# A helical minibinder against nicotinate-nucleotide adenylyltransferase

A tryptophan stood out on the target helix that formed the middle of this site, with small serine and alanine residues nearby and charged side chains around the rim. The target was a probable nicotinate-nucleotide adenylyltransferase from Eubacteriales, and the binder was a 65-residue miniprotein. Nothing was tested at the bench, so all structures and effects on binding are model predictions.

Target sequence: MGKERRKKVGILGGTFDPIHTGHLILAEEACEAFSLDYVLIMPNGNPPHKAGQVHASMAQRTRMAELAVADNPHLRVSDFEKTPQDYHYTYETLEFLAEQNPDTEYYFILGADSLMLFHTWKEPQRICDQCAILAAVRDGMRPLELESWIEALTKKYGARIYPLSTTNIDISSNMIREKVQSRRSIRYYVPAPVEAYIYAEGLYLPGRES

Starting binder: MDFDIIEAIIKALLEVLEKLIREARDNGDKELYKAAKELYAEVILALMDVHERKQERQRRRRGWR

The binder's second helix lay along the target's Ser148, Trp149 and Ala152 and reached His119 and Thr120, while its first helix faced the target's Arg142, Leu144 and Glu145. Every edit was to the binder, and each mutant was built from and compared with the running best, initially the starting design.

## Leu45Arg + Met48Lys

The binder's Leu45 rested against the target's Ala152, Lys155 and Lys156, and Met48 nestled among His119, Trp149, Ala152, Leu153 and Lys156. Predicted affinity fell sharply, and the mutant could not be placed reliably on the target. Both edits probably put positive charge into a largely nonpolar contact already bordered by target lysines.

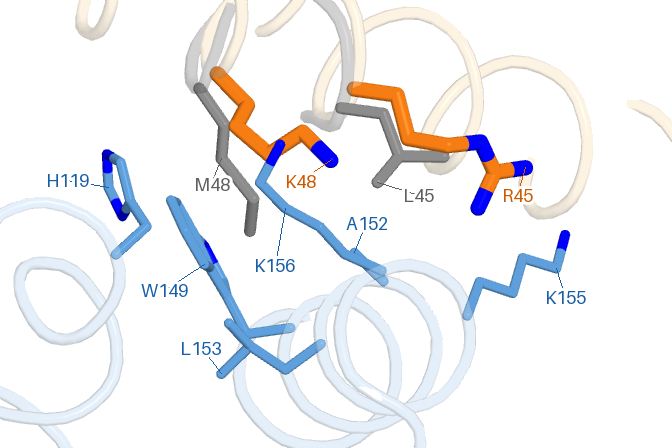
Leu45Arg + Met48Lys laid onto the earlier design's pose near Trp149, Ala152 and Lys156, with old side chains gray, new ones orange and target residues blue. Here and below, any dashes link polar atoms that lie close in one sampled model; the text goes by what most predictions agree on, which may be fewer bonds.

## Lys37Tyr + Asp49Thr

The binder's Lys37 touched the target's Leu144 and formed a salt bridge with Glu147, whereas Asp49 had no lasting partner. The mutant underperformed in silico, and its position on the target was uncertain. Tyrosine cannot form that salt bridge, and threonine removed a negative charge from a helix facing target lysines, so either edit may have contributed.

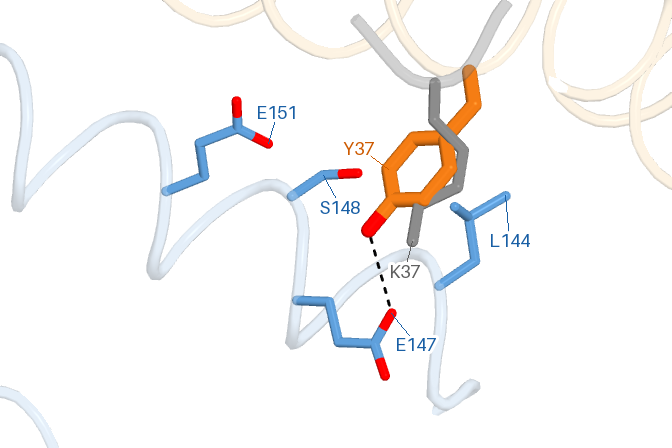
Lys37Tyr with the target's Leu144, Glu147, Ser148 and Glu151.

## Arg22Asp + Met48Tyr

Arg22, on the binder's first helix, sat near the like-charged target Arg142, while Met48 occupied the pocket beside Trp149. The pair was predicted to diminish binding severely, and no dependable binding mode emerged. Aspartate should have eased the repulsion, which suggested that the trouble lay with a rigid tyrosine ring replacing flexible methionine.

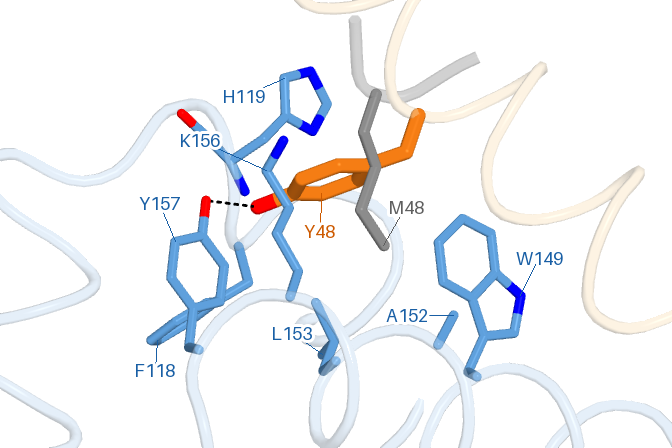
Met48Tyr with the target's His119, Trp149, Leu153 and neighbors.

## Ile44Val + Met48Gln

The binder's Ile44 covered the target's Ser148, Trp149 and Ala152, one helical turn from Met48 and its pocket. This mutant underperformed badly in silico and had no trustworthy placement. Valine is a carbon shorter than isoleucine, and glutamine is about as long as methionine but polar, so together they probably eroded the hydrophobic center of the interface.

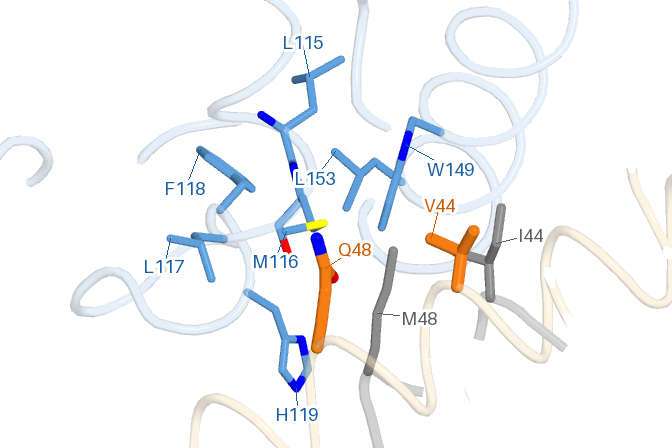
Ile44Val + Met48Gln with the target's Phe118, His119, Trp149 and Leu153.

## Arg22Lys + Met48His

The binder's Arg22 lay close to the target's Arg142, and Met48 lay between His119 and Leu153. Predicted affinity fell steeply, leaving the arrangement of the complex unresolved. Lysine preserved the charge at position 22, so the likelier cause was histidine, a polar ring with little of methionine's ability to mold itself to a pocket.

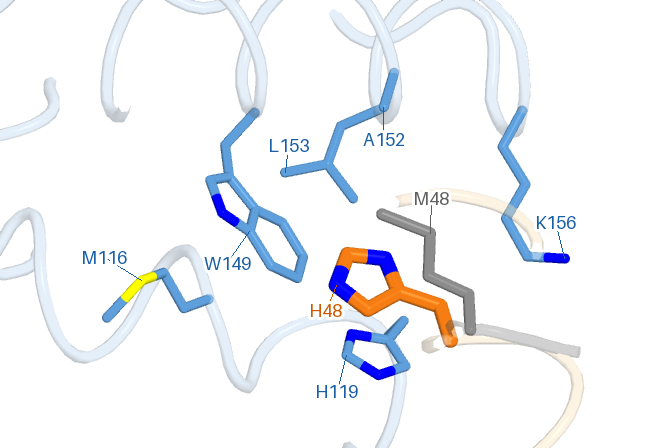
Met48His laid onto the earlier design's pose, beside the target's His119, Trp149 and Leu153.

## Glu18Lys + Trp64Asp

The binder's Glu18 formed a salt bridge with the target's Arg142 but also sat near the negative Glu145. Trp64, in the binder's tail, made no persistent target contact. These edits were predicted to boost binding greatly, and the mutant became the running best.

Lys18 now paired with Glu145, while Asp64 stayed out of the interface. The binder's Arg22 also settled against Leu144, and Lys37 gained side-chain packing with Glu147 and a backbone hydrogen bond to Ser148. Turning repulsion from Glu145 into attraction was the most direct explanation, although the tail edit was not tested separately.

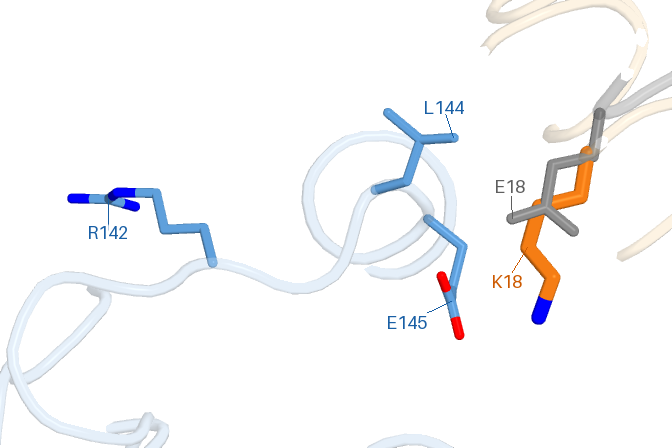
Glu18Lys with the target's Arg142, Leu144 and Glu145.

## Tyr40Val + Leu47Asp

In the new running best, Tyr40 lay across the target's Glu145 and Ser148, and Leu47 leaned on Trp149. The result was a large fall in predicted affinity.

Val40 reached only Ser148, and Asp47 merely grazed His119. The binder's His51 and Gln55 lost their hydrogen bonds, although Leu45 gained contact with the target's Lys156 and Asp49 formed a salt bridge to it. Those gains apparently could not offset shrinking an aromatic side chain and putting a carboxylate near the tryptophan.

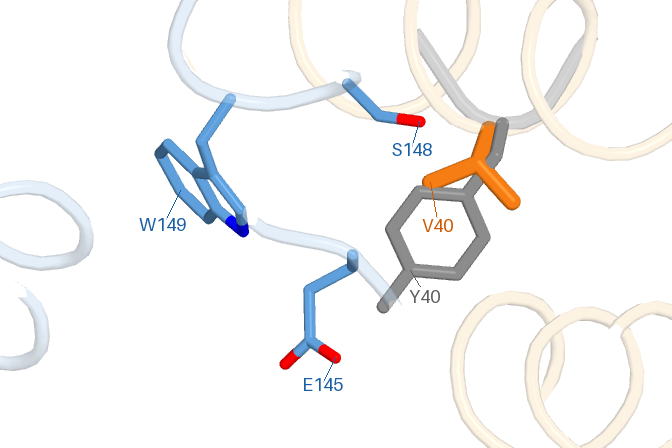
Tyr40Val with the target's Glu145, Ser148 and Trp149.

## Arg25Glu + Leu45Ile

The binder's Arg25 rested on the target's Leu144, and Leu45 on Ala152. The mutant underperformed the running best in silico.

Glu25 made no sustained contact, while Ile45 touched Ala152 and Lys155, and the binder's Asp49 paired with Lys156. Arg22 left Leu144 for the vicinity of Arg142, and Lys37 traded its Glu147 packing and Ser148 hydrogen bond for Leu144. Glutamate may have been too short to cover the leucine and poorly suited to nearby target acids, though the branched isoleucine could also have shifted the fit.

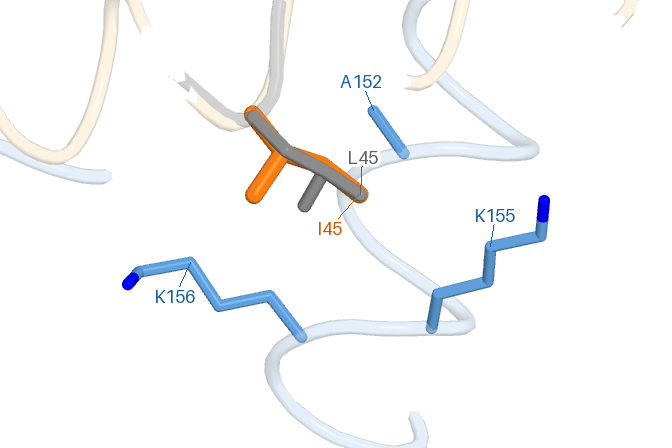
Leu45Ile with the target's Ala152, Lys155 and Lys156.

## Ala41Leu + Ile44Phe

The binder's Ala41 sat against the target's Ser148 and Glu151, next to Ile44 on Ser148, Trp149 and Ala152. Enlarging both was predicted to diminish binding drastically, and no convincing complex was obtained. Since both replacements were hydrophobic, crowding between the closely apposed helices was the likely problem.

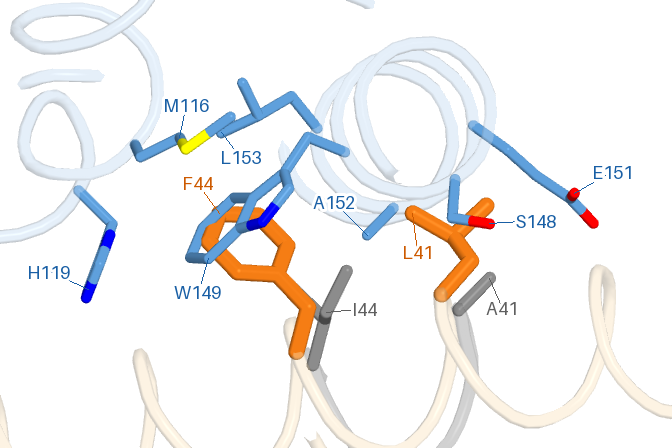
Ala41Leu + Ile44Phe laid onto the earlier design's pose, near the target's Ser148, Trp149, Glu151 and Ala152.

## Met48Asn + His51Thr

Met48 filled the pocket by the target's Trp149, and the binder's His51 hydrogen-bonded to His119 while touching Thr120. In silico, the mutant underperformed by a wide margin, with no credible docked position. Short, polar asparagine probably left the pocket underfilled, and threonine may have lacked the reach to engage His119.

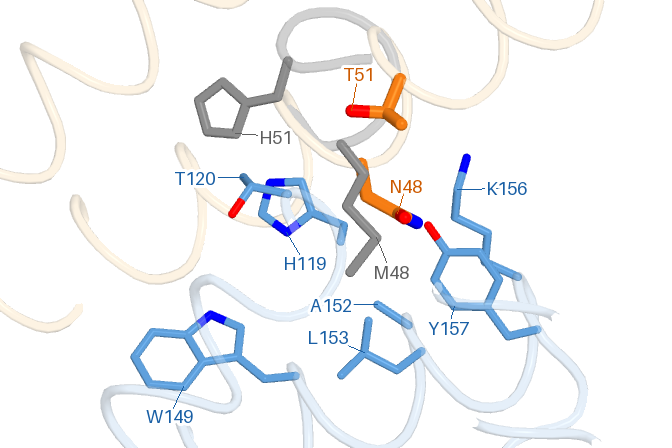
Met48Asn + His51Thr with the target's His119, Thr120, Trp149 and Leu153.

## Lys18Leu + Glu42Tyr

Both original binder residues made salt bridges, Lys18 with the target's Glu145 and Glu42 with Lys155. Predicted affinity fell a long way.

Leu18 lay against Arg142 and Glu145, and Tyr42 only brushed Lys155. The binder's Glu15 found Arg142 but also came near the like-charged Glu145, while Lys37 lost contacts with Glu147 and Ser148, and Ala41 with Ser148. Neutral side chains appeared to be poor substitutes for charge pairing at the rim.

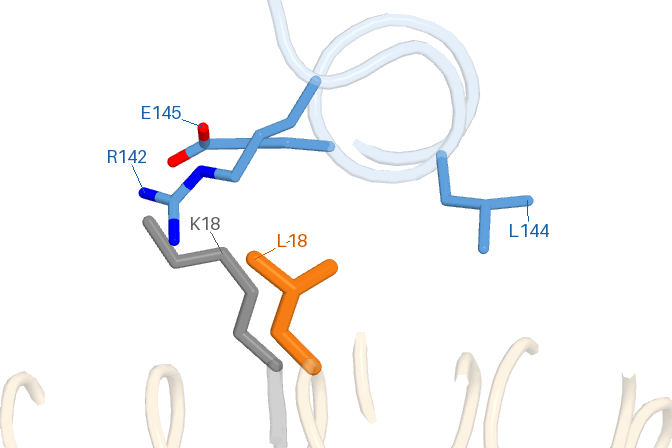
Lys18Leu with the target's Arg142, Leu144 and Glu145.

## Lys18Arg + Gln55Leu

The binder's Lys18 paired with the target's Glu145, and Gln55 touched Thr120 and hydrogen-bonded to its backbone. This combination was predicted to diminish binding.

Arg18 kept the salt bridge and added packing against Glu145. Leu55 had no stable partner, and the binder's His51 slipped off Thr120. With the charge pair intact, the loss more plausibly came from leucine, whose side chain cannot hydrogen-bond.

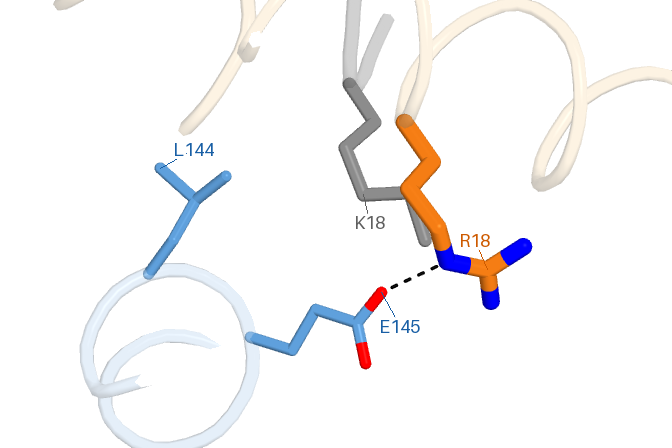
Lys18Arg with the target's Leu144 and Glu145.

## Ile21Met + Ala41Val

The binder's Ile21 touched the target's Leu144, and Ala41 faced Ser148 and Glu151. The mutant outperformed the running best in silico and replaced it.

Met21 stayed on Leu144, while Val41 kept alanine's contacts and extended to Ala152. The binder's Arg22 lost its contact with Leu144, and Lys37 its hydrogen bond to Ser148. Valine may have filled a small gap without the crowding suspected in Ala41Leu + Ile44Phe, but a better fit by methionine could also have contributed.

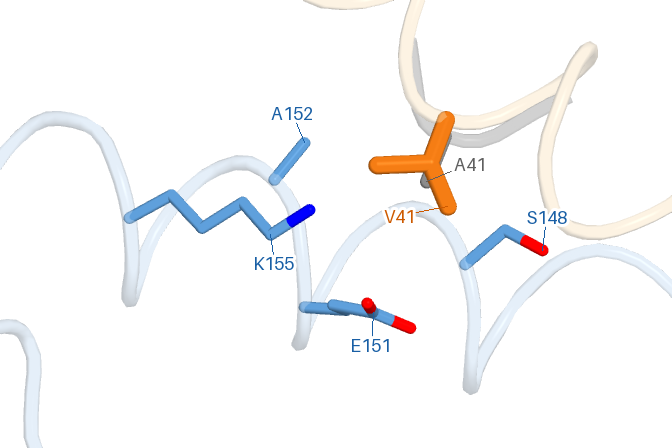
Ala41Val with the target's Ser148, Glu151, Ala152 and Lys155.

## Gln55Arg + Arg62Gly

The binder's Gln55 hydrogen-bonded to the backbone of the target's Thr120, and Arg62 had no regular target contact. Predicted affinity was essentially unchanged, so the edits were not kept. Arg55 bonded to the backbone of His119 instead, and Gly62 remained unengaged. One backbone hydrogen bond seemed to stand in for the other.

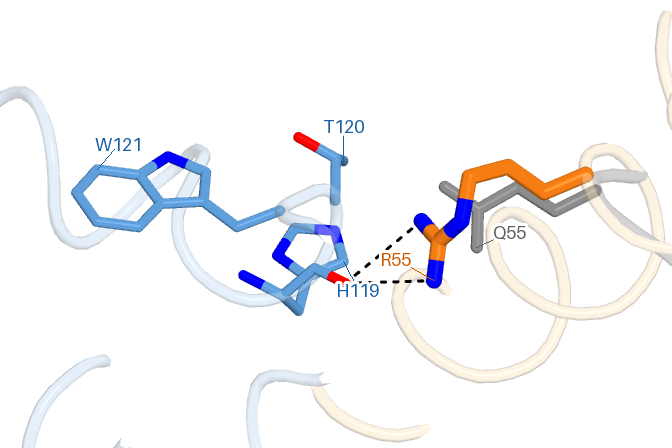
Gln55Arg with the target's His119, Thr120 and Trp121.

## Met21Ala + Met48Arg

The binder's Met21 covered the target's Leu144, and Met48 contacted His119, Trp149, Leu153 and Lys156. The edits were predicted to diminish binding heavily, and the binder's location became uncertain. Alanine probably uncovered the leucine, while arginine brought a bulky positive group to a mostly nonpolar pocket next to a lysine.

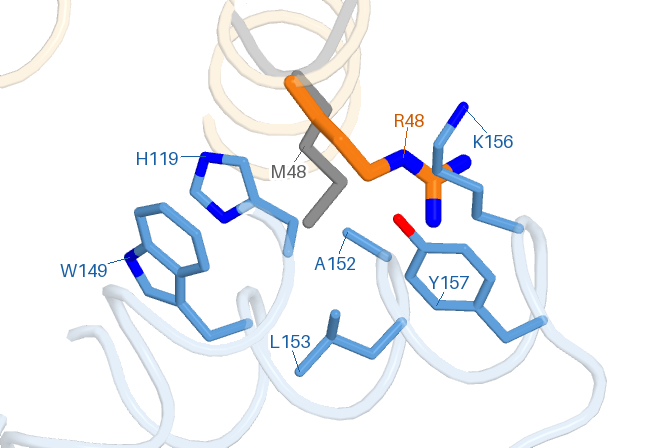
Met48Arg laid onto the earlier design's pose, among the target's His119, Trp149, Leu153 and Lys156.

## Leu47Tyr + Arg65His

By this stage the binder's Leu47 only skimmed the target's Trp149, and the terminal Arg65 had no consistent partner. The mutant performed about level with the running best in silico and was not carried forward.

Tyr47 lay against His119 and Trp149, while His65 stayed free. The binder's Tyr40 gained a hydrogen bond to Trp149, Tyr33 met Leu144, and Leu45 met Lys155, but His51 and Gln55 lost their hydrogen bonds. The gains and losses may have roughly canceled.

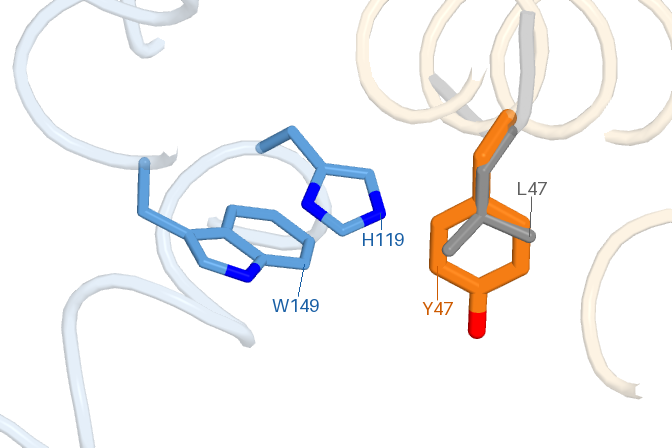
Leu47Tyr with the target's His119 and Trp149.

## What the target wants

The best design carried Glu18Lys + Ile21Met + Ala41Val + Trp64Asp. It far outperformed the start in silico, and its interface was predicted with confidence.

Final binder: MDFDIIEAIIKALLEVLKKLMREARDNGDKELYKAAKELYVEVILALMDVHERKQERQRRRRGDR

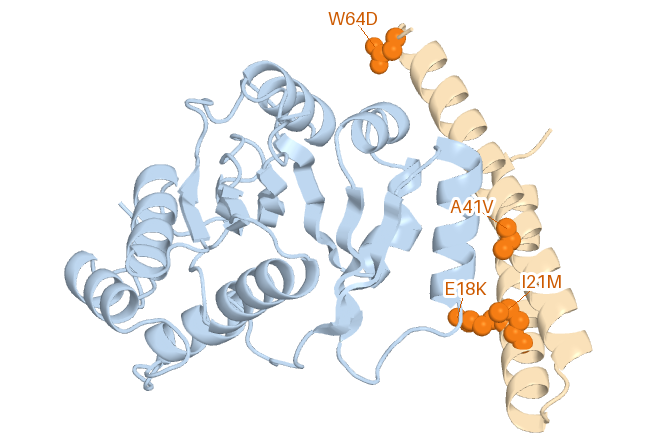
The final complex, with the target pale blue, the binder pale orange and side chains that differ from the start as orange spheres.

The predictions favored a closely fitted hydrophobic center, with the binder's Met48 among the target's His119, Trp149 and Leu153, Ile44 over Trp149, and Val41 and Leu45 against Ala152. Every mutant that replaced Met48 fared far worse, although each carried a second edit and no other aliphatic residue was tried there. Tyr40 extended this surface toward the target's Glu145, and Met21 and Arg25 supplied long side chains over Leu144.

At the rim, the predictions favored complementary charges: the binder's Lys18 opposite Glu145, Glu42 opposite Lys155 and Glu52 opposite Lys156. The target's His119 and Thr120 suited hydrogen-bonding partners such as His51 and either glutamine or arginine at position 55, though added packing seemed able to replace those bonds.

Because edits came in pairs, the cautions are inferences. The predictions argued against polar, charged or aromatic replacements for Met48, enlarging positions 41 and 44 together, putting acids at positions 18, 25 or 47, and trading the rim's salt bridges for neutral contacts.